Researcher: The target is a methyltransferase domain-containing protein from the Terrabacteria group.

Target sequence: MHAERGEDSRMTRWQGTDAPRGDDYDARWRSLAASGQNVHGEADLVESLLREYGGSRVLDAGCGTGRVAIELARRGFSTVGVDADPGMLAGAREKAPDLPWLEADLAGLDGHLDELFDLVLLAGNVMIFVAPHTEPTVLRQLSARLMPGGLLLAGFQIKPDRVSLADYDEYAQSAGLQAVARWATWDRAPYEGGAYAVSLHRRTDQAVSAHSSSQAKLRR

Starting nanobody, numbered sequentially along the chain: QVQLVESGGGLVQAGGSLRLSCAASERTFRRYGMGWFRQAPGKEREFVAAINWGGGSTDYADSVKGRFTISRDNNKNTISLQMNSLKPEDTAVYYCAAGRFLDGRFSERFVEHWGQGTQVTVSS

A model of the two together, with the target as the first chain:
């Protein structure tokens, strides 16, 4: 890492990769669709979970060029996409200019995004691309964007030098999120210890007693 | 069905004050940022003020900064607009709005629900 950044903050791991951006990224997904693969497994699972738990408002956190957010909007869900990479968002805005797209770091959403959602989605390995050591902060920020009882859904590769499932669960629990389910795939295949996991957590309904008197009516 | 009900409009002398209120259902207050827009005869509807769901973020049009204050009462499921030092140029129909509050801004294009409006008339 060169001294170009004089503070302790680090770029996201995504920003430091040679991974394709914008239209090149979308070409990968078009190629997968042309080969007959289901490119909307994430949207399928989100829709089924919202049918089960209720709700219609989704945050696509780390939305990239908007593949999932756009499909969810097409299905009638109310979506917001957020990403720190302006090149990815340029692609999203070109494809769907009428949807709400926000440029922001997931570790710093306060003041940028104050809406509450029924489900927050972390698709496309977002959790292994956040800046090193920011995983607990990201989860606190995202938990604060959930309604009580709302869902956090994340899929990512399990790699030795990235957040582990055990640490992810610990950070989620510290952010007020209880583990609900874990699958190997977006179509709910059982997780048996493999290198990819789709994890579902749920925000607790418990109110903080010091502030709860003025907020008691919000639960109705 | 989301219903937003404005009240508090009326006729006031220049330099005077009015307080507008907008009532909404508890469900609406739990899901939306809230704000005020206004439309004078023959003009485009313009943003006035907005406040997020939690009350910690507000935004104001430059023309009303320092004179108008938006507030939110989550116990009564209302927002209010305290309008001081009123000018004839503030004469308009004022609309309550519910929508998205993104990046500190409350954009008209992300308004999902509108009230019916309340007339404010400021005489010289």
């Amino acid at each position: 890492m060169h001294a170009e950044r004089g503070e302790d903050s680090r770029m996201t791991r995504w920003q430091g990769t040679d991974a394709p951006r914008g239209d090149d990224y979308d070409a990968r997904w078009r190629s997968l669709a042309a080969s007959g693969q289901n490119v909307h497994g994430e949207a399928d699972l989100v829709e089924s979970l919202l049918r089960e738990y209720g709700g219609s408002r989704v945050l696509d956190a780390g939305c990239g060029t908007g593949r999932v957010a756009i499909e969810l909007a097409r299905r009638g869900f109310s979506t917001v996409g957020v990403d720190a990479d302006p090149g990815m968002l340029a692609g999203a805005r070109e494809k769907a200019p009428d949807l709400p797209w926000l440029e922001a770091d997931l570790a710093g959403l306060d003041g940028h995004l104050d809406e509450l959602f029924d489900l927050v989605l972390l698709a496309g390995n977002v959790m292994i691309f956040v800046a090193p050591h920011t995983e607990p902060t990201v989860l606190r920020q995202l938990s604060a964007r959930l309604m009580p009882g709302g869902l956090l859904l994340a899929g990512f590769q399990i790699k030795p030098d990235r957040v582990s499932l055990a640490d992810y669960d610990e950070y989620a629990q510290s952010a007020g999120l209880q583990a609900v389910a874990r699958w190997a795939t977006w179509d709910r295949a059982p997780y048996e210890g493999g290198a990819y996991a789709v994890s579902l957590h749920r925000r607790t309904d418990q109110a903080v007693s010091a502030h709860s008197s003025s907020q008691a009516k919000l639960r109705r | 069905q989301v219903q937003l009900v404005e009240s508090g409009g009326g006729l006031v002398q220049a330099g005077g004050s009015l307080r507008l209120s907008c009532a909404a259902s508890e469900r609406t207050f739990r899901r939306y940022g809230m704000g005020w827009f206004r439309q004078a005869p023959g003009k485009e509807r313009e943003f006035v003020a907005a406040i997020n769901w939690g009350g910690g973020s507000t935004d104001y049009a430059d023309s009303v900064k320092g004179r108008f204050t938006i507030s939110r009462d989550n116990n009564k499921n209302t927002i209010s607009l305290q309008m001081n030092s009123l000018k004839p140029e503030d004469t308009a129909v004022y609309y309550c709005a519910a929508g998205r509050f993104l990046d500190g801004r409350f954009s008209e294009r992300f308004v999902e629900h509108w009230g019916q409006g309340t007339q404010v008339t400021v005489s010289s």

Modeller: All structures and binding outcomes here are predicted from modelled complexes, not measured.

Researcher: Binder Asn52 in CDR2 hydrogen-bonds to target Asp114. Arg100 in CDR3 salt-bridges target Glu115, hydrogen-bonds to Ser78 and rests on Val80 and Pro100, close to the target's like-charged Arg57. Suppose p.Asn52Leu and p.Arg100Glu were introduced. What would happen to binding?

Modeller: It is predicted to weaken, with no reliable placement on the target. Leucine cannot make asparagine's side-chain hydrogen bond, and glutamate cannot pair with Glu115. Either could be responsible.

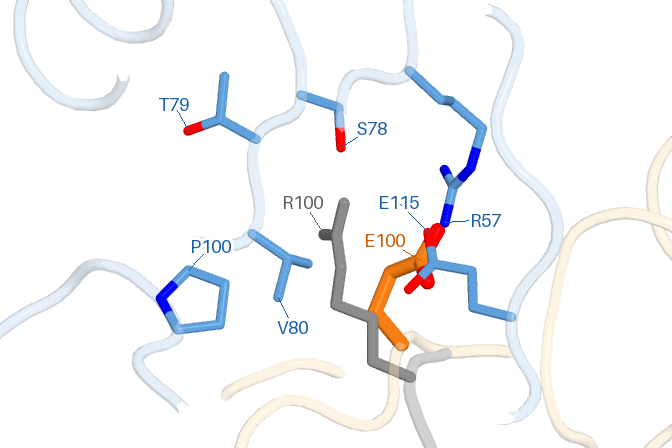
Replacement p.Arg100Glu overlaid on the earlier pose near target Arg57, Ser78 and Glu115, with the old side chain gray, the new orange and target residues blue. In every panel, a dashed line is a polar contact in that particular model; the discussion ignores those that don't recur across predictions.

Researcher: In CDR3, binder Leu102 lies against target Pro100. Asp103 touches the target's Leu102 and hydrogen-bonds to His112, including backbone to backbone. Do p.Leu102Tyr and p.Asp103Leu reduce affinity?

Modeller: Yes, predicted affinity falls, and the docking becomes uncertain. Tyrosine may be too bulky, or leucine may lack the polarity wanted beside His112.

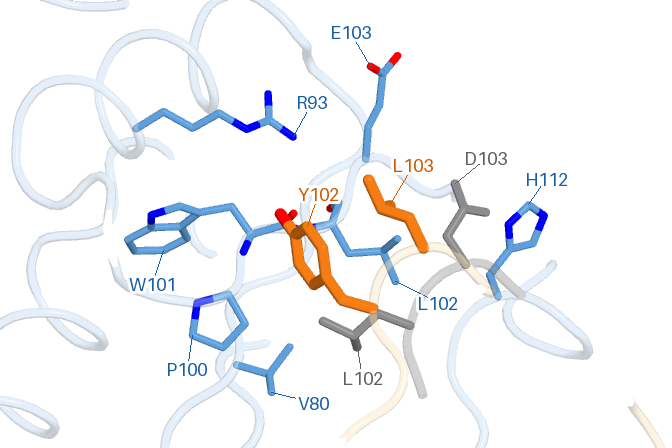
Replacements p.Leu102Tyr and p.Asp103Leu overlaid on the earlier pose near target Pro100, Leu102 and His112.

Researcher: In CDR1, binder Arg30 grazes target Leu116, Met147, Pro148 and Arg220, and Tyr32 grazes target Arg57. Tell me whether p.Arg30Ile and p.Tyr32Arg, with p.Asp103Arg at the His112 contact, tend to improve or spoil binding.

Modeller: They tend to spoil predicted binding, leaving no trustworthy complex. Arg32 could repel target Arg57, and Arg103 is far longer than aspartate, but neither effect is isolated.

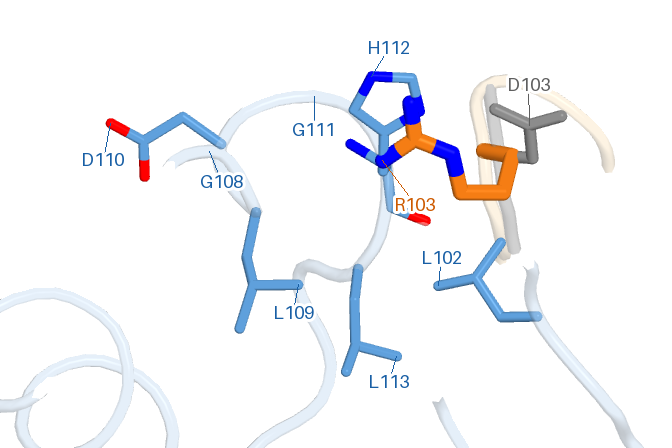
Replacement p.Asp103Arg overlaid on the earlier pose near target Leu102, Gly111 and His112.

Researcher: Binder Arg31 in CDR1 salt-bridges target Asp118, though it sits near target Arg57. Does p.Arg31Tyr, with p.Asn52Tyr and p.Asp103Ser at the Asp114 and His112 contacts, compromise recognition?

Modeller: Yes, modelled recognition suffers, and the binder's position is unresolved. Tyrosine cannot form that salt bridge, though the other replacements may also disturb polar contacts.

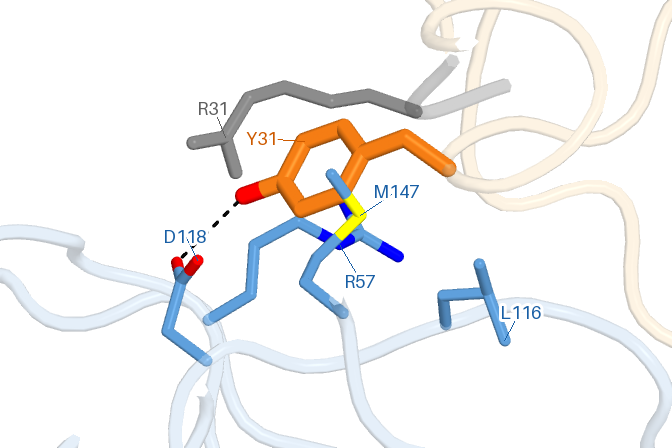
Replacement p.Arg31Tyr near target Arg57, Leu116, Asp118 and Met147.

Researcher: Binder Glu112 in CDR3 salt-bridges target Arg57. Keep or toss p.Glu112Asp?

Modeller: Toss; predicted binding worsens, with no dependable docking. The charge is unchanged and aspartate is one methylene shorter, so reach probably matters here.

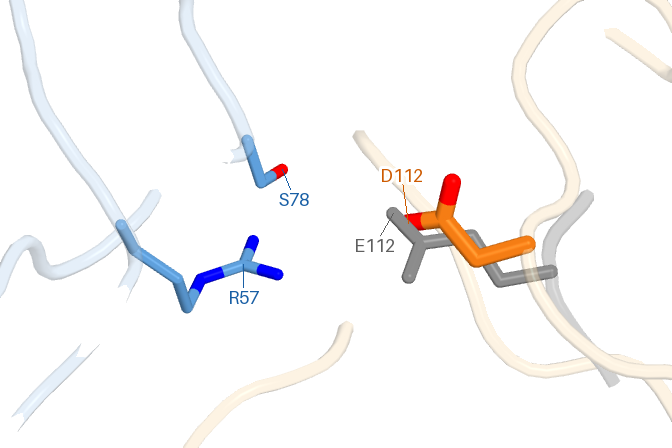
Replacement p.Glu112Asp near target Arg57 and Ser78.

Researcher: Binder Gly33 in CDR1 has no lasting contact, Trp53 in CDR2 brushes target Asp114, and Leu102 meets target Pro100. Suppose we introduce p.Gly33Ala, p.Trp53Ser and p.Leu102Tyr?

Modeller: Binding would probably weaken, and the predicted placement is doubtful. Both variants carrying Tyr102 fare poorly, which makes it a suspect, although it is never alone.

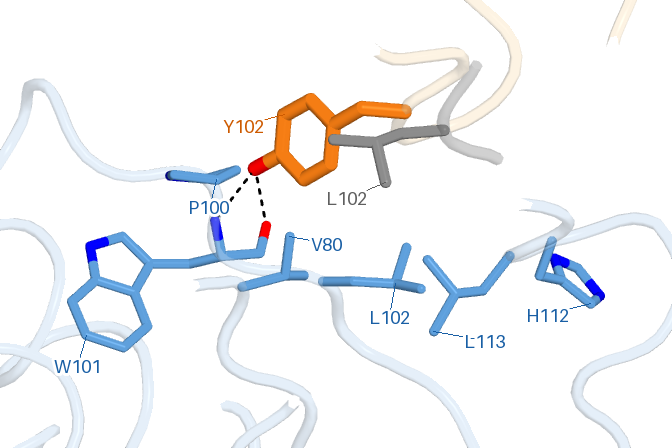
Replacement p.Leu102Tyr near target Val80, Pro100 and Leu102.

Researcher: In CDR3, binder Arg109 skims target Pro97, while Phe110 sits against Leu99 and Pro100. Do p.Arg109Glu and p.Phe110Trp reduce affinity?

Modeller: Yes, expected affinity drops, and no convincing complex emerges. The larger ring may fit badly, or glutamate may be repelled by nearby target Asp98.

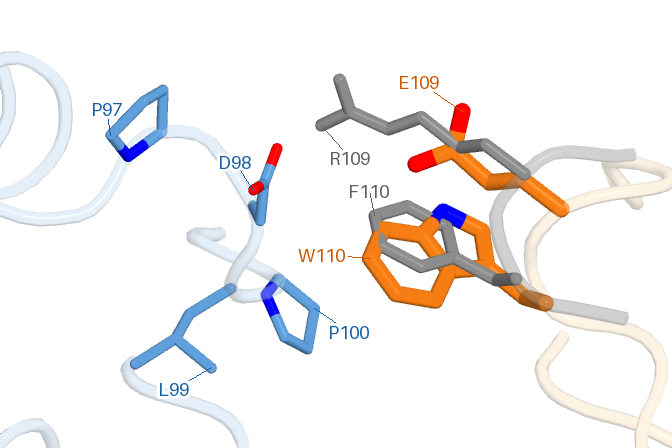
Replacements p.Arg109Glu and p.Phe110Trp near target Pro97, Asp98, Leu99 and Pro100.

Researcher: Binder Glu26 in CDR1 only brushes the target's terminal Arg220. Does p.Glu26Arg tend to help or hurt?

Modeller: It seems to do neither; predicted binding is about the same, so the incumbent remains the starting design. Arg26 finds no stable partner, suggesting that this position is peripheral.

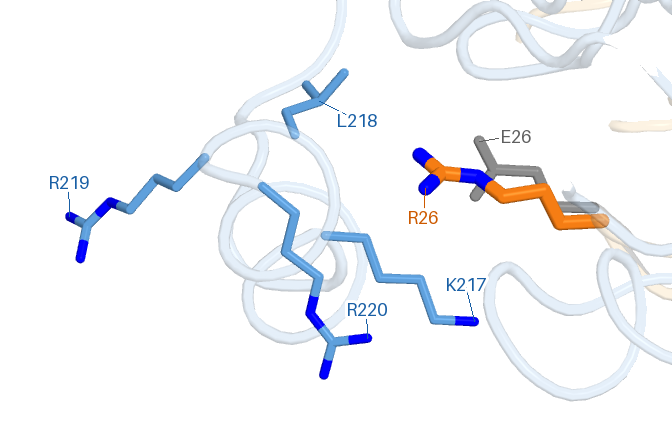
Replacement p.Glu26Arg near target Lys217, Leu218, Arg219 and Arg220.

Researcher: Binder Arg30 and Trp53 touch the target lightly, while Asp103 bonds to target His112. Do p.Arg30Ser, p.Trp53Ala and p.Asp103Leu compromise recognition?

Modeller: Yes, the prediction is poorer and the docking unsettled. Leu103 again accompanies a loss, plausibly because its side chain cannot hydrogen-bond, but the other replacements could contribute.

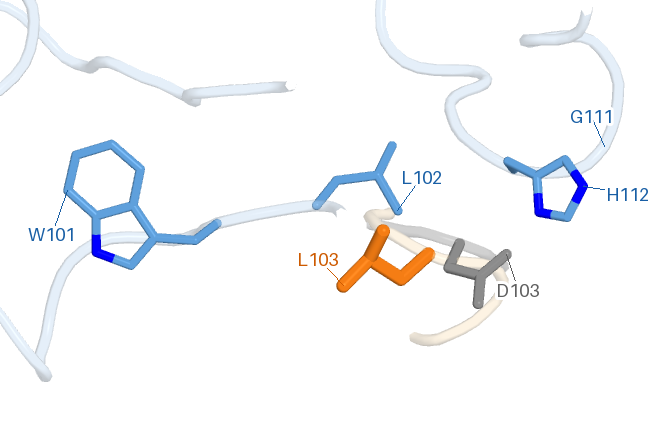
Replacement p.Asp103Leu near target Trp101, Leu102, Gly111 and His112.

Researcher: Binder Glu26 skims target Arg220, Leu102 rests on Pro100, and Gly104 in CDR3 grazes Gly111. Keep or toss p.Glu26Phe, p.Leu102Gln and p.Gly104Lys?

Modeller: Toss; modelled binding worsens, without a credible placement. Glutamine puts a polar group at a nonpolar contact, and lysine adds bulk where glycine had none. Either might be the cause.

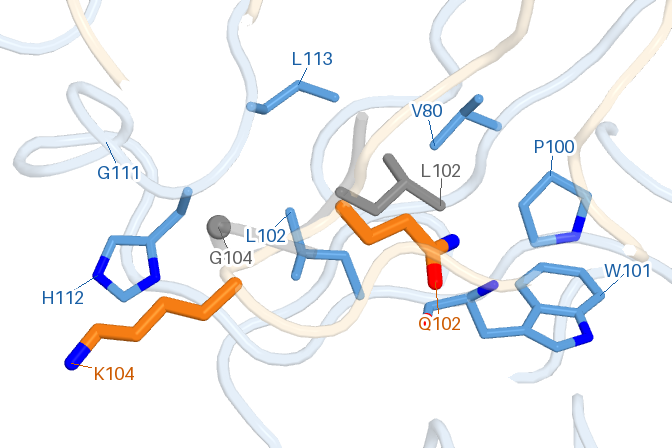
Replacements p.Leu102Gln and p.Gly104Lys overlaid on the earlier pose near target Pro100, Gly111 and His112.

Researcher: Suppose p.Phe110Leu alone were introduced, where the binder's ring covers target Leu99 and Pro100. What would happen?

Modeller: Predicted binding weakens, and the binder has no clear resting place. Leucine is hydrophobic too, so phenylalanine's size and flat face probably matter. With tryptophan also in a losing variant, the fit may be quite specific.

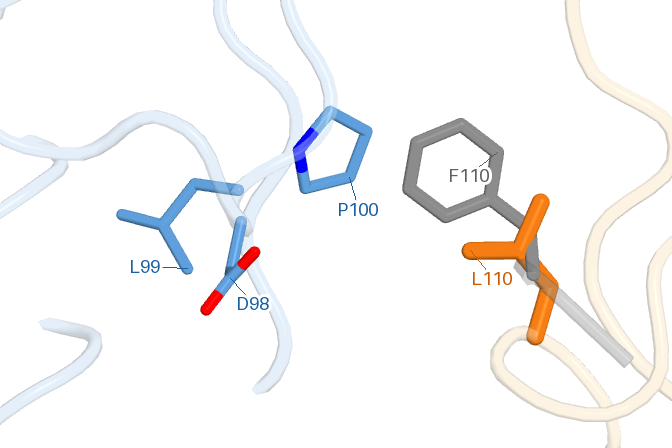
Replacement p.Phe110Leu near target Asp98, Leu99 and Pro100.

Researcher: Binder Gly33 makes no persistent contact, and Phe101 in CDR3 just reaches target His112. Do p.Gly33Ala and p.Phe101Met reduce affinity?

Modeller: No, they greatly raise predicted affinity, and this variant becomes the incumbent. The contacts don't explain it: Ala33 has no regular partner, and Met101 only skims His112. The pair may settle the loops, since alanine restricts the backbone and methionine is more adaptable than a ring.

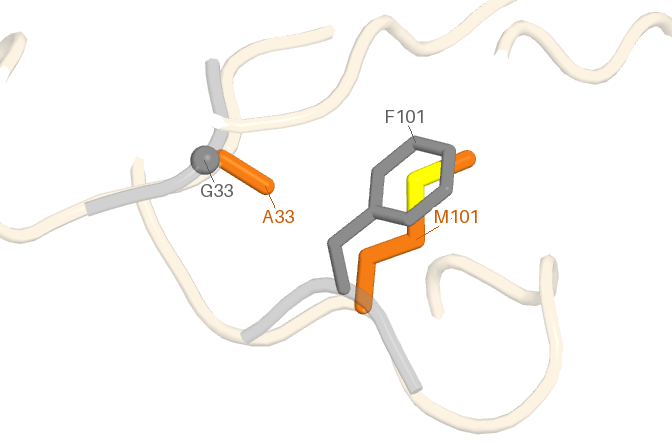
Replacements p.Gly33Ala and p.Phe101Met, with no target residue close enough to be drawn.

Researcher: In this incumbent, binder Arg31 pairs with target Asp118 and Asn52 bonds to Asp114. Do p.Arg31Trp and p.Asn52Leu tend to improve or spoil binding?

Modeller: They spoil predicted binding badly, and the docking is no longer reliable. Both remove a polar partner from a target aspartate, a likely cost that cannot be apportioned between them.

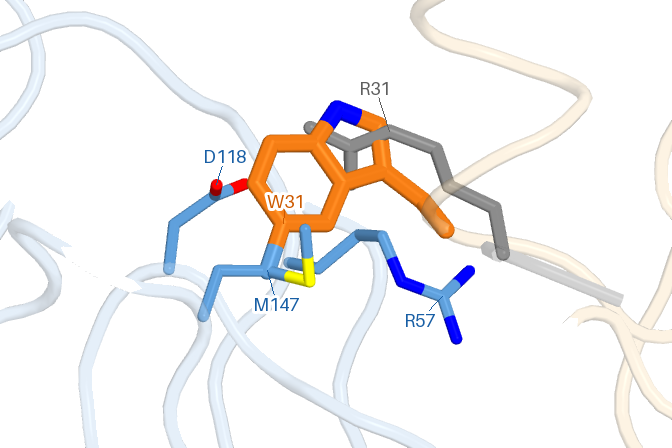
Replacement p.Arg31Trp near target Arg57, Asp118 and Met147.

Researcher: Binder Arg30 grazes target Leu116, Met147 and Pro148, and Trp53 now leans on Asp114 and Glu115. Do p.Arg30Leu and p.Trp53Ser compromise recognition?

Modeller: No, predicted recognition improves, and both join the incumbent. Leu30 has no consistent contact, while Ser53 hydrogen-bonds to the backbone of target Asp114. A small polar residue may suit this acidic loop, though the credit belongs to the pair. Ser53 and Ala33 also appeared in a losing variant, which adds to the suspicion of its Tyr102.

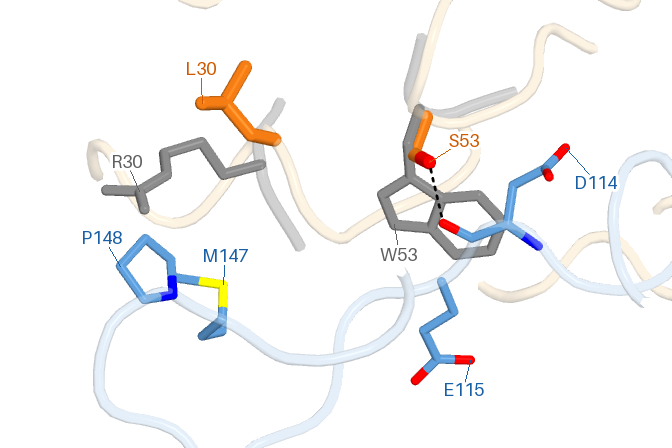
Replacements p.Arg30Leu and p.Trp53Ser near target Asp114, Glu115, Met147 and Pro148.

Researcher: Binder Ser57 in CDR2 has no regular contact. Arg100 still pairs with target Glu115 and touches Ser78, Val80 and Pro100, beside target Arg57. Asp103 holds target His112 and touches Leu102. Keep or toss p.Ser57Arg, p.Arg100Asp and p.Asp103Asn?

Modeller: Keep; predicted binding improves, giving a new incumbent. Asp100 salt-bridges target Arg57 and still touches Val80, though it now faces like-charged Glu115. Asn103 retains the His112 hydrogen bonds, and the binder's new Arg57 brushes target Gly111. CDR1 also engages more: Leu30 meets target Met147, Tyr32 lies against target Arg57, and Arg31 bonds backbone to backbone with Leu116.

Turning repulsion from target Arg57 into attraction may help, but no replacement is isolated. The earlier Glu100 variant may have suffered from the longer side chain or from its accompanying Leu52.

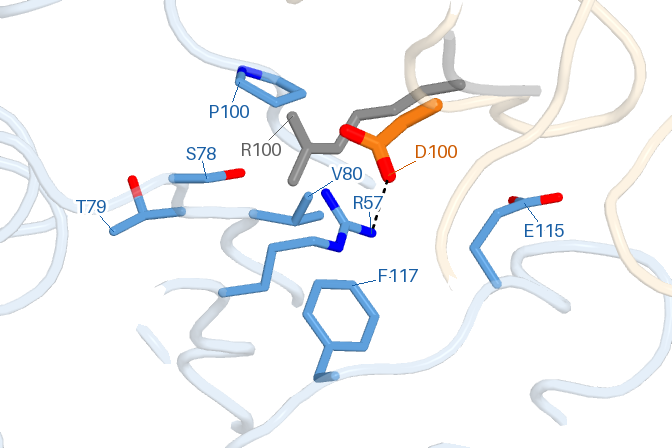
Replacement p.Arg100Asp near target Arg57, Ser78, Val80 and Glu115.

Researcher: Binder Thr28 in CDR1 has no sustained contact with the target. Suppose p.Thr28Ile were introduced?

Modeller: Binding would likely improve, by the prediction, and Ile28 enters the incumbent. It makes no lasting contact either, so any effect is presumably indirect, perhaps through the loop's shape.

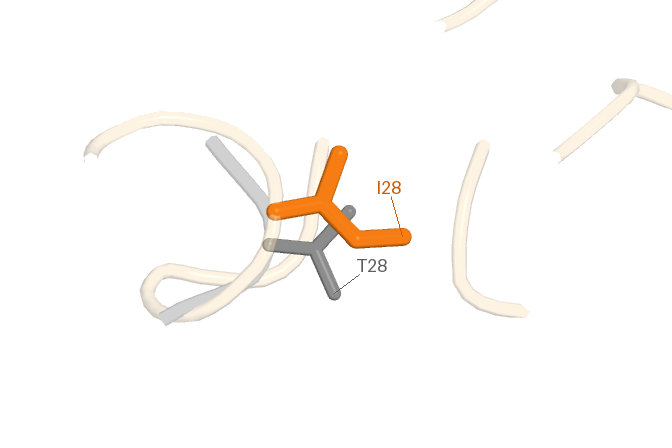
Replacement p.Thr28Ile, with no target residue close enough to be drawn.

Researcher: Binder Arg31 now touches target Arg57 and Met147 as well as bonding to Leu116 and Asp118. Asp100 pairs with target Arg57 and touches Val80. Do p.Arg31Val and p.Asp100Ser reduce affinity?

Modeller: Yes, predicted affinity falls, so the incumbent stands. Val31 nestles against target Arg57, Leu116 and Met147, with a backbone hydrogen bond to that arginine. Ser100 hydrogen-bonds to it too and touches Pro100. Binder Arg27 takes over pairing with Asp118 and binder Leu102 meets target Leu102, but Ser53 loses its hold on Glu115. The new contacts apparently fail to compensate for that and for the salt bridges lost at binder positions 31 and 100.

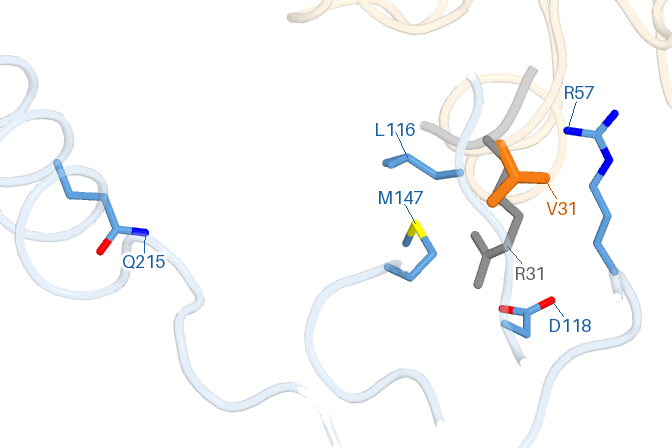
Replacement p.Arg31Val near target Arg57, Leu116, Asp118 and Met147.

Researcher: Which design is best overall?

Modeller: The incumbent carrying p.Thr28Ile, p.Arg30Leu, p.Gly33Ala, p.Trp53Ser, p.Ser57Arg, p.Arg100Asp, p.Phe101Met and p.Asp103Asn. Its predicted binding is far better than the start's, with a confidently modelled interface.

Final sequence: QVQLVESGGGLVQAGGSLRLSCAASERIFLRYAMGWFRQAPGKEREFVAAINSGGGRTDYADSVKGRFTISRDNNKNTISLQMNSLKPEDTAVYYCAAGDMLNGRFSERFVEHWGQGTQVTVSS

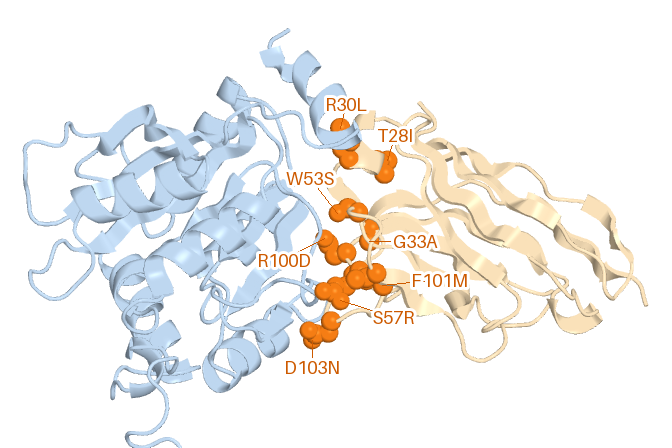
The whole final complex, with the target pale blue, the binder pale orange and side chains that differ from the start as orange spheres.

Researcher: What does this target want from a binder?

Modeller: The predictions favor complementary charges and compact polar groups along the target's stretch from His112 to Asp118. Binder Arg31 pairs with Asp118, while Asn52, Ser53 and the binder's Arg57 converge on Asp114. Ala33, Ser53 and Met101 meet Glu115, and Asn103 bonds to His112. Nearby, binder Asp100 and Tyr32 engage target Arg57.

They also favor well-fitted nonpolar side chains: binder Phe110 and Leu102 over the target's Pro100 patch, and Leu30 against Met147. Binder Glu112, which ends up hydrogen-bonding to target Ser78, appears to need its full length, and isoleucine is preferred to threonine at position 28 despite making no steady contact.

The clearest replacements to avoid are p.Phe110Leu and p.Glu112Asp, each predicted to weaken binding on its own. Evidence from combined replacements also argues against giving up binder Arg31, Asn52 or Leu102, and against straying from aspartate or asparagine at position 103.